The target is a DUF4268 domain-containing protein from Bacteroidia.

Target sequence: MYSKEELKQLKKEFWEGFGTYCSHIPALKRRKSKFMLYNTKMKGVEMKFDATREGAFVILEINLHNPKDRLEKYEQFEQYKTIMEKQFPDGLIWDFAYVREAGNEVCRIYTTKTGIDIHRRIQWMEFYEFMATEMLKLEKAFKTVKEAIE

Starting minibinder sequence: MSAEAREIEELIRRLLRDATTPAERAAAEEYARNWEDFKGDVAELAPTDPEAARRYVSYLPSLAEMGRRLQ

The predicted pose of the binder on its target:
Amino acid sequence: MYSKEELKQLKKEFWEGFGTYCSHIPALKRRKSKFMLYNTKMKGVEMKFDATREGAFVILEINLHNPKDRLEKYEQFEQYKTIMEKQFPDGLIWDFAYVREAGNEVCRIYTTKTGIDIHRRIQWMEFYEFMATEMLKLEKAFKTVKEAIE
Amino acid sequence: MSAEAREIEELIRRLLRDATTPAERAAAEEYARNWEDFKGDVAELAPTDPEAARRYVSYLPSLAEMGRRLQ
Repeated sequence: MYSKEELKQLKKEFWEGFGTYCSHIPALKRRKSKFMLYNTKMKGVEMKFDATREGAFVILEINLHNPKDRLEKYEQFEQYKTIMEKQFPDGLIWDFAYVREAGNEVCRIYTTKTGIDIHRRIQWMEFYEFMATEMLKLEKAFKTVKEAIE
Repeated sequence: MSAEAREIEELIRRLLRDATTPAERAAAEEYARNWEDFKGDVAELAPTDPEAARRYVSYLPSLAEMGRRLQ
């Protein structure tokens, strides 16, 4: 029931609140950048958050344009699936063929918490706790796998 | 058109024909839309690296898996 302008403001407040939340986490507060995100130092690999009306998502995304390069990068991570999933008791979701809203094709390796809705401010702490915790785990897994791939 | 691409197109046709719920139809329609992009990728790989094309197709989600993701 939000207008376009209200939704834009709500999302701005959500992400600002996440930044504030993370500034109080000991593991993050000393970092210049809280998370790697687009700065993974591996070509075509980014880490992302998404927060929607269906839930929170913590994502490693492979966005190489060339389909053979994208396939081979996905297979490099899959080779180390046990390491990738070490801190994820329910595993990760391995989605080789995801098409983004803009139409470009990516691979996504992610974890999600469903049943929470970004339009419900009372649930924002559930988003923040999940997003920060899971991204720290995903970054650790990524670093270990990157070291093995190089 | 490769054997793998024909298999996927046959499956899409069957799922669109046989869908009985709105969720099943939506999943089949979404995969059909995305298949045009995937078909382009397979066509790019198959002439020079048919093994890579086969692996590509093997990683595509089944339409049942896609339907579960849309629910």

No experimental data underlie these structures or binding outcomes; all are predictions.

## Step 1: N34E

Binder N34, on helix 2, rests against target V99. Predicted consequence of N34E: greatly weakened binding. The variant has no reliable placement on the target. A negative charge may be poorly tolerated beside the nonpolar valine.

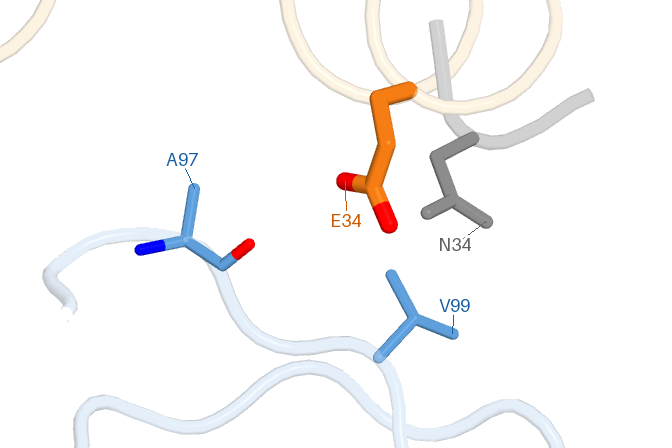
N34E overlaid on the earlier pose, with the old side chain gray, the new one orange, and target A97 and V99 blue. These views use one predicted model apiece and draw its polar contacts as dashes; the discussion ignores those that don't recur across predictions.

## Step 2: F38T

One turn along helix 2, binder F38 covers target A97 and V99. Upon F38T, the complex is predicted to form far less readily, and no dependable arrangement emerges. Threonine probably offers too little nonpolar surface to replace the ring.

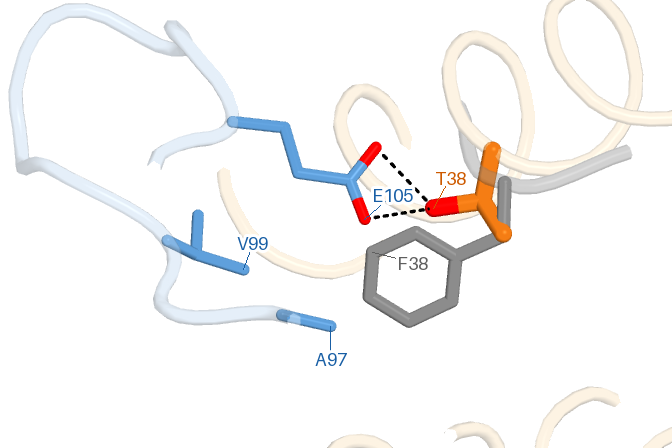
F38T with target A97, V99 and E105.

## Step 3: Y59W

Binder Y59, on helix 3, sits among target L71, Y74, E75 and F96 and hydrogen-bonds to E75 and E78. Bearing Y59W, the binder is expected to bind much less strongly. Its position becomes uncertain. Tryptophan is aromatic too, but its larger ring and missing hydroxyl may not suit this site.

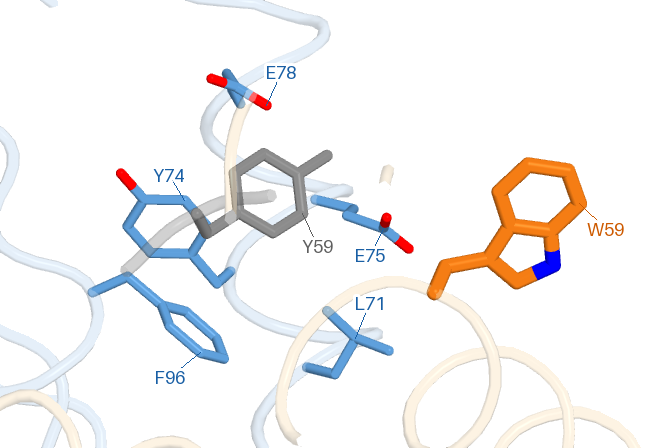
Y59W overlaid on the earlier pose, with target L71, Y74, E75, E78 and F96.

## Step 4: D41N+Y56K

Binder D41, on helix 2, touches target P67 and forms a salt bridge with R70, but lies near the like-charged E105. Binder Y56, on helix 3, contacts target F96. Computed consequence of D41N+Y56K: much weaker binding, with no settled pose. Replacing a ring with a charge beside F96 is a plausible cause, although the two effects cannot be separated.

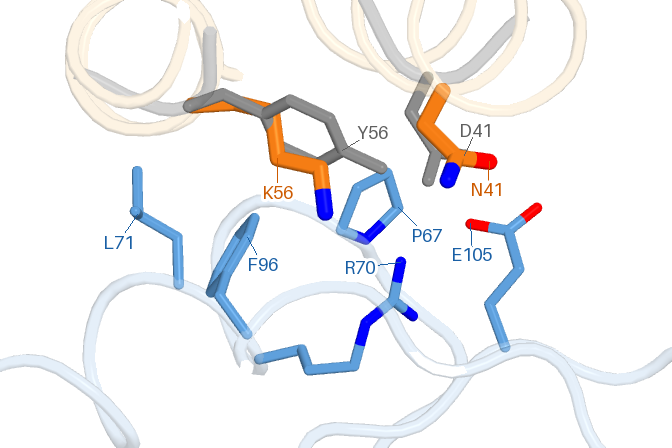
D41N+Y56K overlaid on the earlier pose, with target P67, R70, F96 and E105.

## Step 5: L45K+R69N

Binder L45, on helix 2, leans on target K68, while binder R69, on helix 3, pairs with target D95. Upon L45K+R69N, the modelled complex forms far less readily and has no clear geometry. Repulsion from K68, loss of the D95 salt bridge, or both could be responsible. The starting sequence remains the working design.

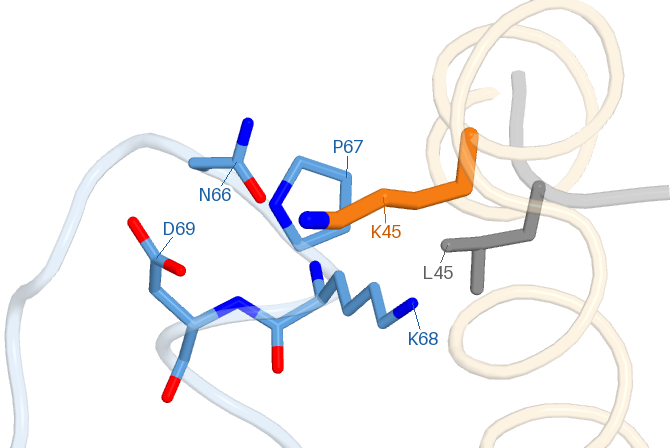
L45K overlaid on the earlier pose, with target N66, P67, K68 and D69.

## Step 6: D41V+M66Q

Binder D41 lies by target P67, R70 and E105, whereas binder M66, on helix 3, has no lasting partner. Bearing D41V+M66Q, the binder is predicted to bind much more strongly, and both mutations enter the working design.

V41 keeps the P67 contact and sheds both the R70 salt bridge and the repulsion from E105. Q66 meets target D95 and hydrogen-bonds to the A97 backbone. The binder also shifts: its F38 moves from target A97 and V99 to F96, its D37 reaches V99, its A52 reaches K68, and its E44 leaves P67. Charge relief and the new hydrogen bond may both help, but neither mutation is tested alone.

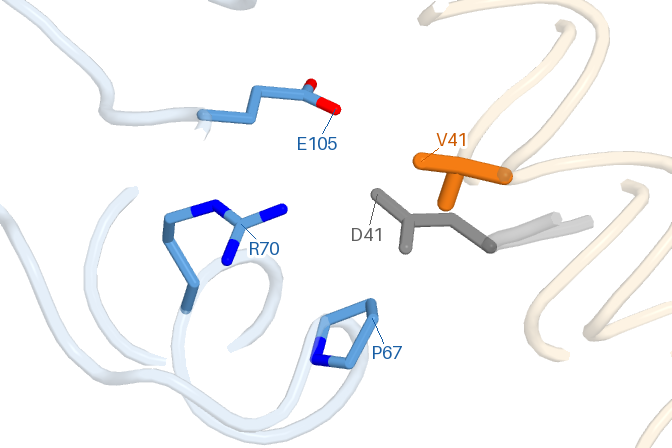
D41V with target P67, R70 and E105.

## Step 7: Y56F

Binder Y56 now contacts target F96 and hydrogen-bonds to E105. Predicted consequence of Y56F: sharply weakened binding. The variant cannot be placed with confidence. Only the hydroxyl is removed, which suggests that its hydrogen bonding helps seat the binder.

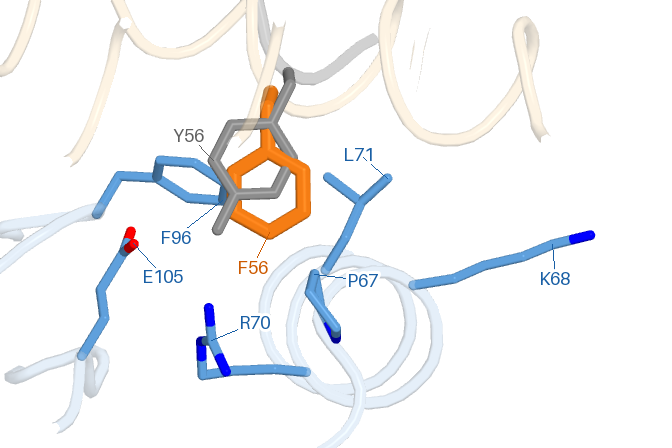
Y56F overlaid on the earlier pose, with target R70, L71, F96 and E105.

## Step 8: R69F

Binder R69 still forms its salt bridge with target D95. Upon R69F, the complex is expected to form much less readily, and no convincing pose remains. Phenylalanine cannot pair with a carboxylate, so the lost charge interaction is the likely cause.

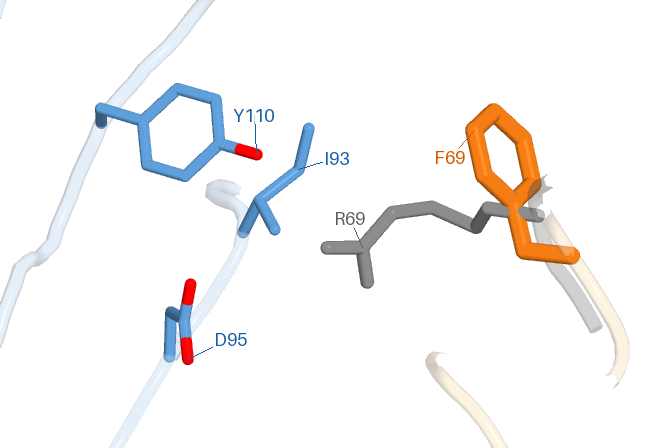
R69F with target I93, D95 and Y110.

## Step 9: L45N

In the working design, binder L45 only grazes target P67. Bearing L45N, the binder is computed to bind far less strongly, without a defined placement. So slight a contact does not explain the loss. Asparagine is a poor helix former and may unsettle helix 2.

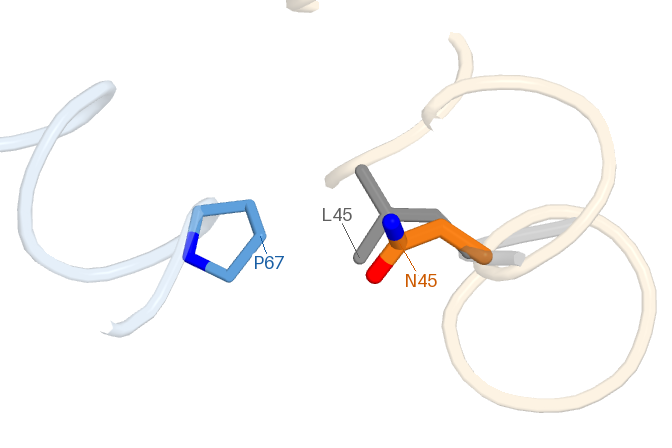
L45N overlaid on the earlier pose, with target P67.

## Step 10: F38V+Y56V

Binder F38 and Y56 both press against target F96, and Y56 also hydrogen-bonds to target E105. Modelled consequence of F38V+Y56V: greatly weakened binding, with the pose unresolved. Short, branched valines probably leave F96 uncovered and cannot supply the hydrogen bond. Each mutation's share is unknown.

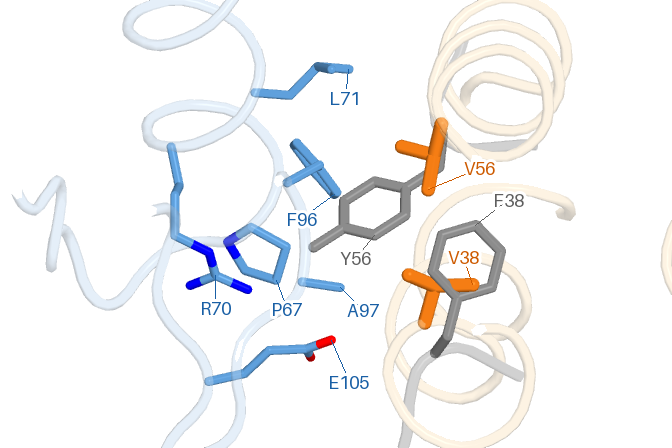
F38V+Y56V with target R70, F96, A97 and E105.

## Step 11: D49N

Binder D49, in the loop between helices 2 and 3, forms a salt bridge with target K68. Upon D49N, the complex is predicted to form far less readily. No trustworthy arrangement is found. Asparagine is nearly the same size, so the negative charge appears to be what matters.

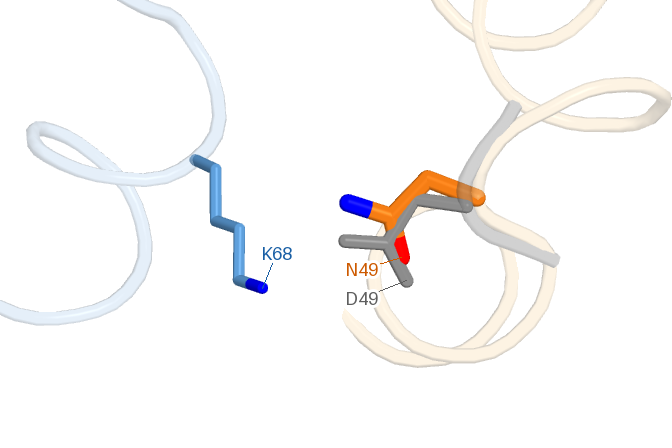
D49N overlaid on the earlier pose, with target K68.

## Step 12: E30Q

Binder E30, on helix 2, lies against target Y98. Bearing E30Q, the binder is predicted to bind more strongly, and the mutation is carried forward.

Q30 keeps that contact and adds hydrogen bonds to target Y98 and the V99 backbone. Elsewhere, binder A23 reaches target E54, while binder S62 loses a hydrogen bond to the target F96 backbone. The amide likely helps because, unlike a carboxylate, it can donate hydrogen bonds as well as accept them.

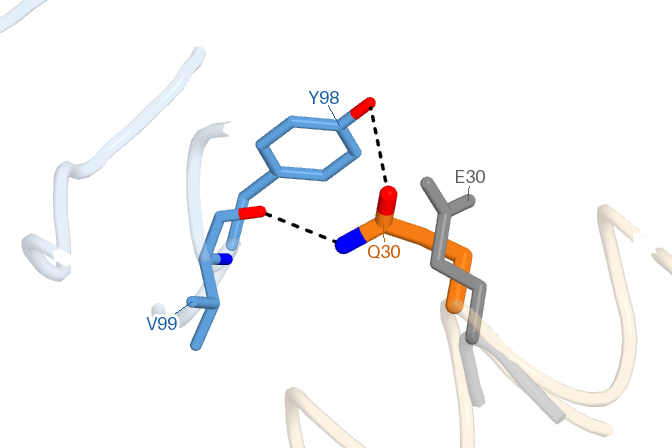
E30Q with target Y98 and V99.

## Step 13: A23N

Binder A23, early in helix 2, sits against target E54. Expected consequence of A23N: much weaker binding. The model no longer settles on a pose. Asparagine may crowd the contact or support the helix less well than alanine; the contacts do not say which.

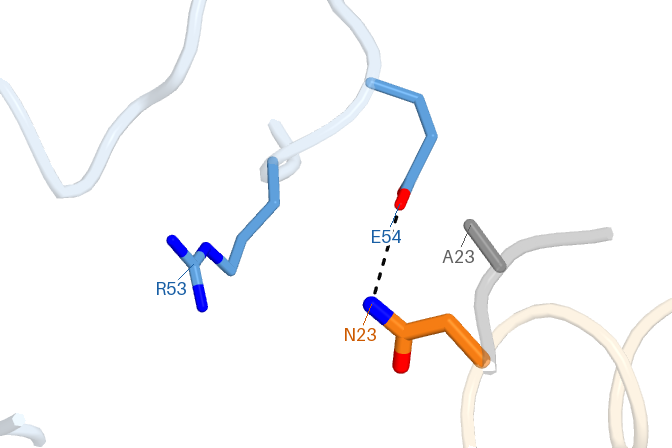
A23N with target R53 and E54.

## Step 14: Y59I

Binder Y59 now nestles among target L71, Y74, E78 and F96, with a hydrogen bond to E78. Upon Y59I, the computed complex forms far less readily and its geometry is uncertain. Since tryptophan also fares badly, the site seems to need tyrosine's shape and hydroxyl beyond simple hydrophobic bulk.

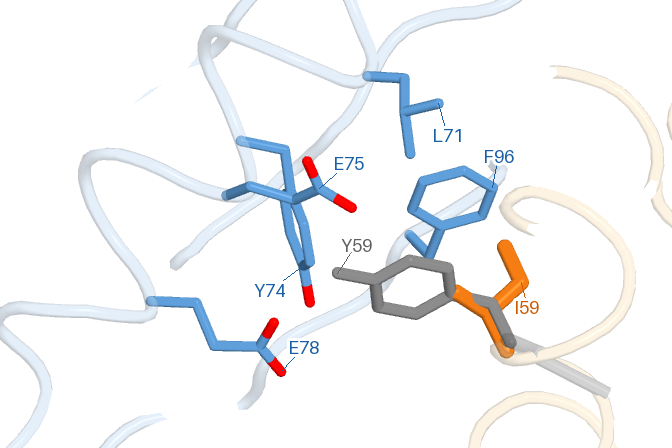
Y59I overlaid on the earlier pose, with target L71, Y74, E75, E78 and F96.

## Step 15: D37S+Q66L

Binder D37, on helix 2, touches target V99 and the like-charged E105. Binder Q66 contacts target D95 and hydrogen-bonds to the A97 backbone. Bearing D37S+Q66L, the binder is expected to bind much less strongly, so the working design stands.

S37 hydrogen-bonds to E105, but L66 finds no consistent partner. Binder R33 gains contacts with target V99 and E101, and binder N34 trades Y98 for V99. Binder A23 leaves E54, and binder Q30 loses its hydrogen bond to Y98. Leucine's inability to replace the Q66 hydrogen bond may be the cause, though this pair alone cannot show it.

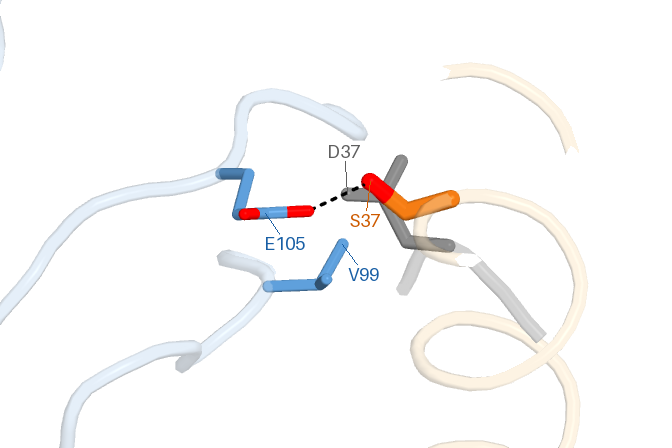
D37S with target V99 and E105.

## Step 16: D37S

Binder D37, beside target V99 and E105, now changes alone, with Q66 retained. Predicted consequence of D37S: strengthened binding. The mutation joins the working design.

S37 hydrogen-bonds to E105, and binder F38 gains a contact with target A97 and a hydrogen bond from its own backbone to E105. Serine apparently turns a repulsion into an attraction. This also points to Q66L as the source of the loss in step 15.

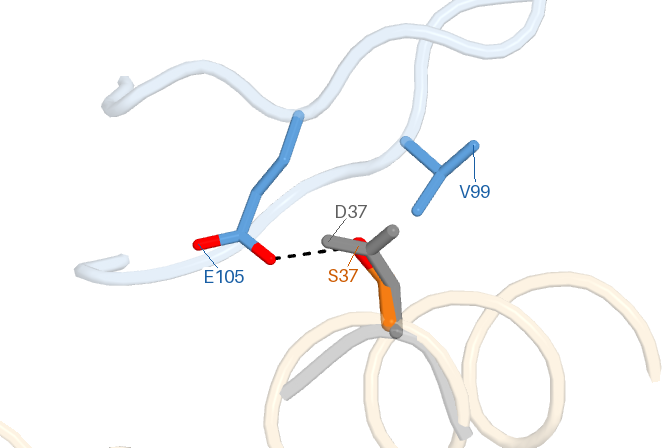
D37S as a single mutation, with target V99 and E105.

## Step 17: L45F

Binder L45 makes only glancing contact with target P67. Upon L45F, the complex is predicted to form about as readily, and leucine stays.

F45 rests on target P67 and K68, but binder A52 loses K68 and the binder F38 backbone loses its bond to E105. Gains and losses may cancel. Set beside L45N, this suggests that a large nonpolar residue compatible with the helix is enough here.

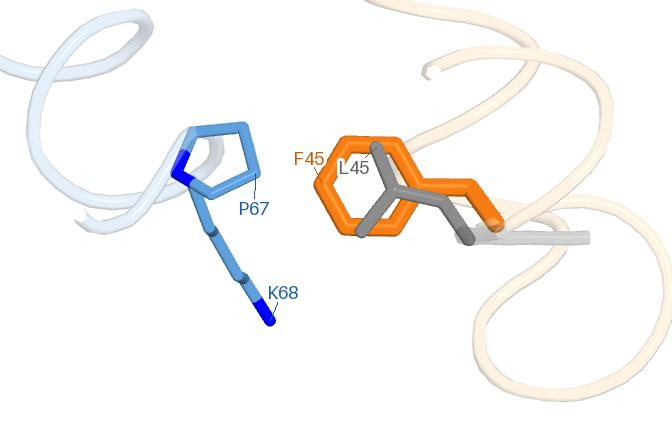
L45F with target P67 and K68.

## Step 18: F38M+Y56F

Binder F38 covers target F96 and A97, and its backbone bonds to E105. Binder Y56 contacts F96 and hydrogen-bonds to target R70 and E105. Bearing F38M+Y56F, the binder is modelled as binding less strongly, and neither mutation is kept.

M38 retains only F96, while F56 touches target P67, L71 and F96 without hydrogen bonds. Binder N34 gains a bond to the A97 backbone, but binder Y59 loses L71 and binder L63 loses F96 and A97. The missing hydroxyl probably contributes, as in step 7, although the loss is milder here and the effect of F38M is not isolated.

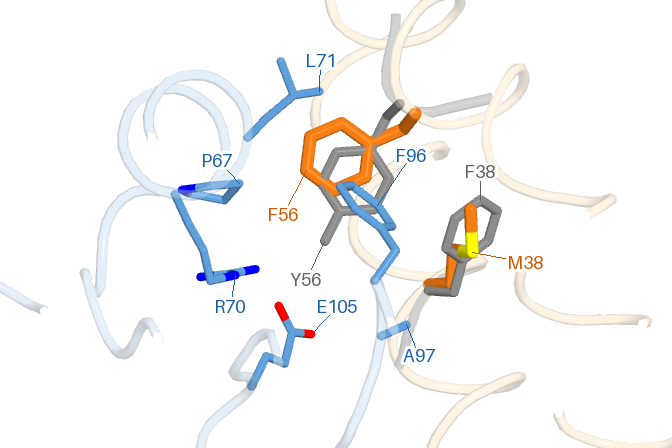
F38M+Y56F with target P67, R70, L71, F96, A97 and E105.

## Step 19: R55W

Binder R55, on helix 3, lies along target L71 and forms a salt bridge with E75. Upon R55W, the complex is expected to form far less readily, with no credible placement. A rigid, neutral indole probably cannot replace a flexible chain that serves both the leucine and the glutamate.

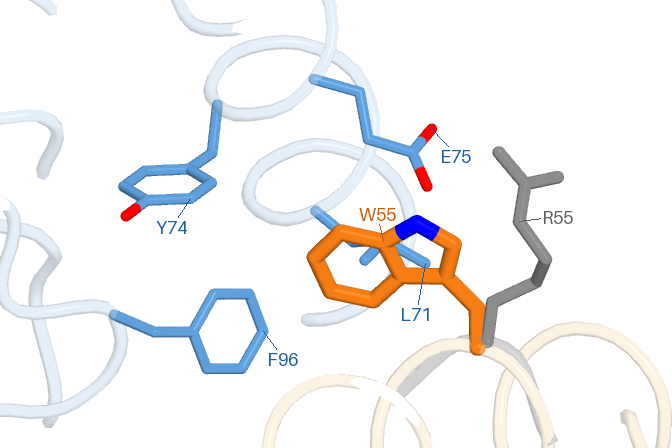
R55W overlaid on the earlier pose, with target L71, Y74, E75 and F96.

## The best design

The working design from step 16 ranks highest, carrying E30Q+D37S+D41V+M66Q. It is predicted to bind much more strongly than the starting sequence, and its interface is modelled with confidence.

Final sequence: MSAEAREIEELIRRLLRDATTPAERAAAEQYARNWESFKGVVAELAPTDPEAARRYVSYLPSLAEQGRRLQ

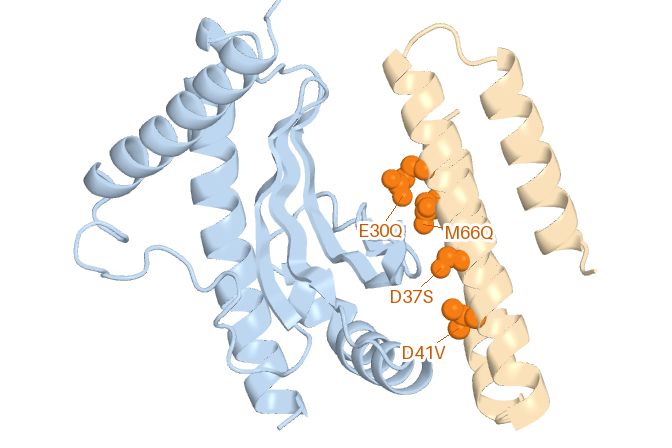
The whole final complex, with the target pale blue, the binder pale orange, and side chains that differ from the start as orange spheres.

## What this target wants

The predictions favor an aromatic and nonpolar core around target F96, supplied by binder F38, Y56, Y59 and L63. Tyrosine is preferred at 56, where it hydrogen-bonds to target R70 and E105, and at 59, where it bonds to target E78.

Along target residues 95 to 99 and beside E105, they favor neutral hydrogen-bonding side chains. Binder Q30, N34 and Q66 engage the target backbone, and binder S37 bonds to E105. Around this region they favor complementary charges, with binder D49, R55 and R69 facing target K68, E75 and D95, respectively. The best design also has a small alanine at 23, valine at 41 (tested only with M66Q), and leucine at 45, where phenylalanine does about as well.

The predictions argue against acidic residues at binder positions 30, 34 and 37, small branched residues in place of the core rings, and tryptophan at 59. They also disfavor leucine at 66, asparagine at 23 or 45, and removal of the Y56 hydroxyl or of the charges at 49, 55 and 69.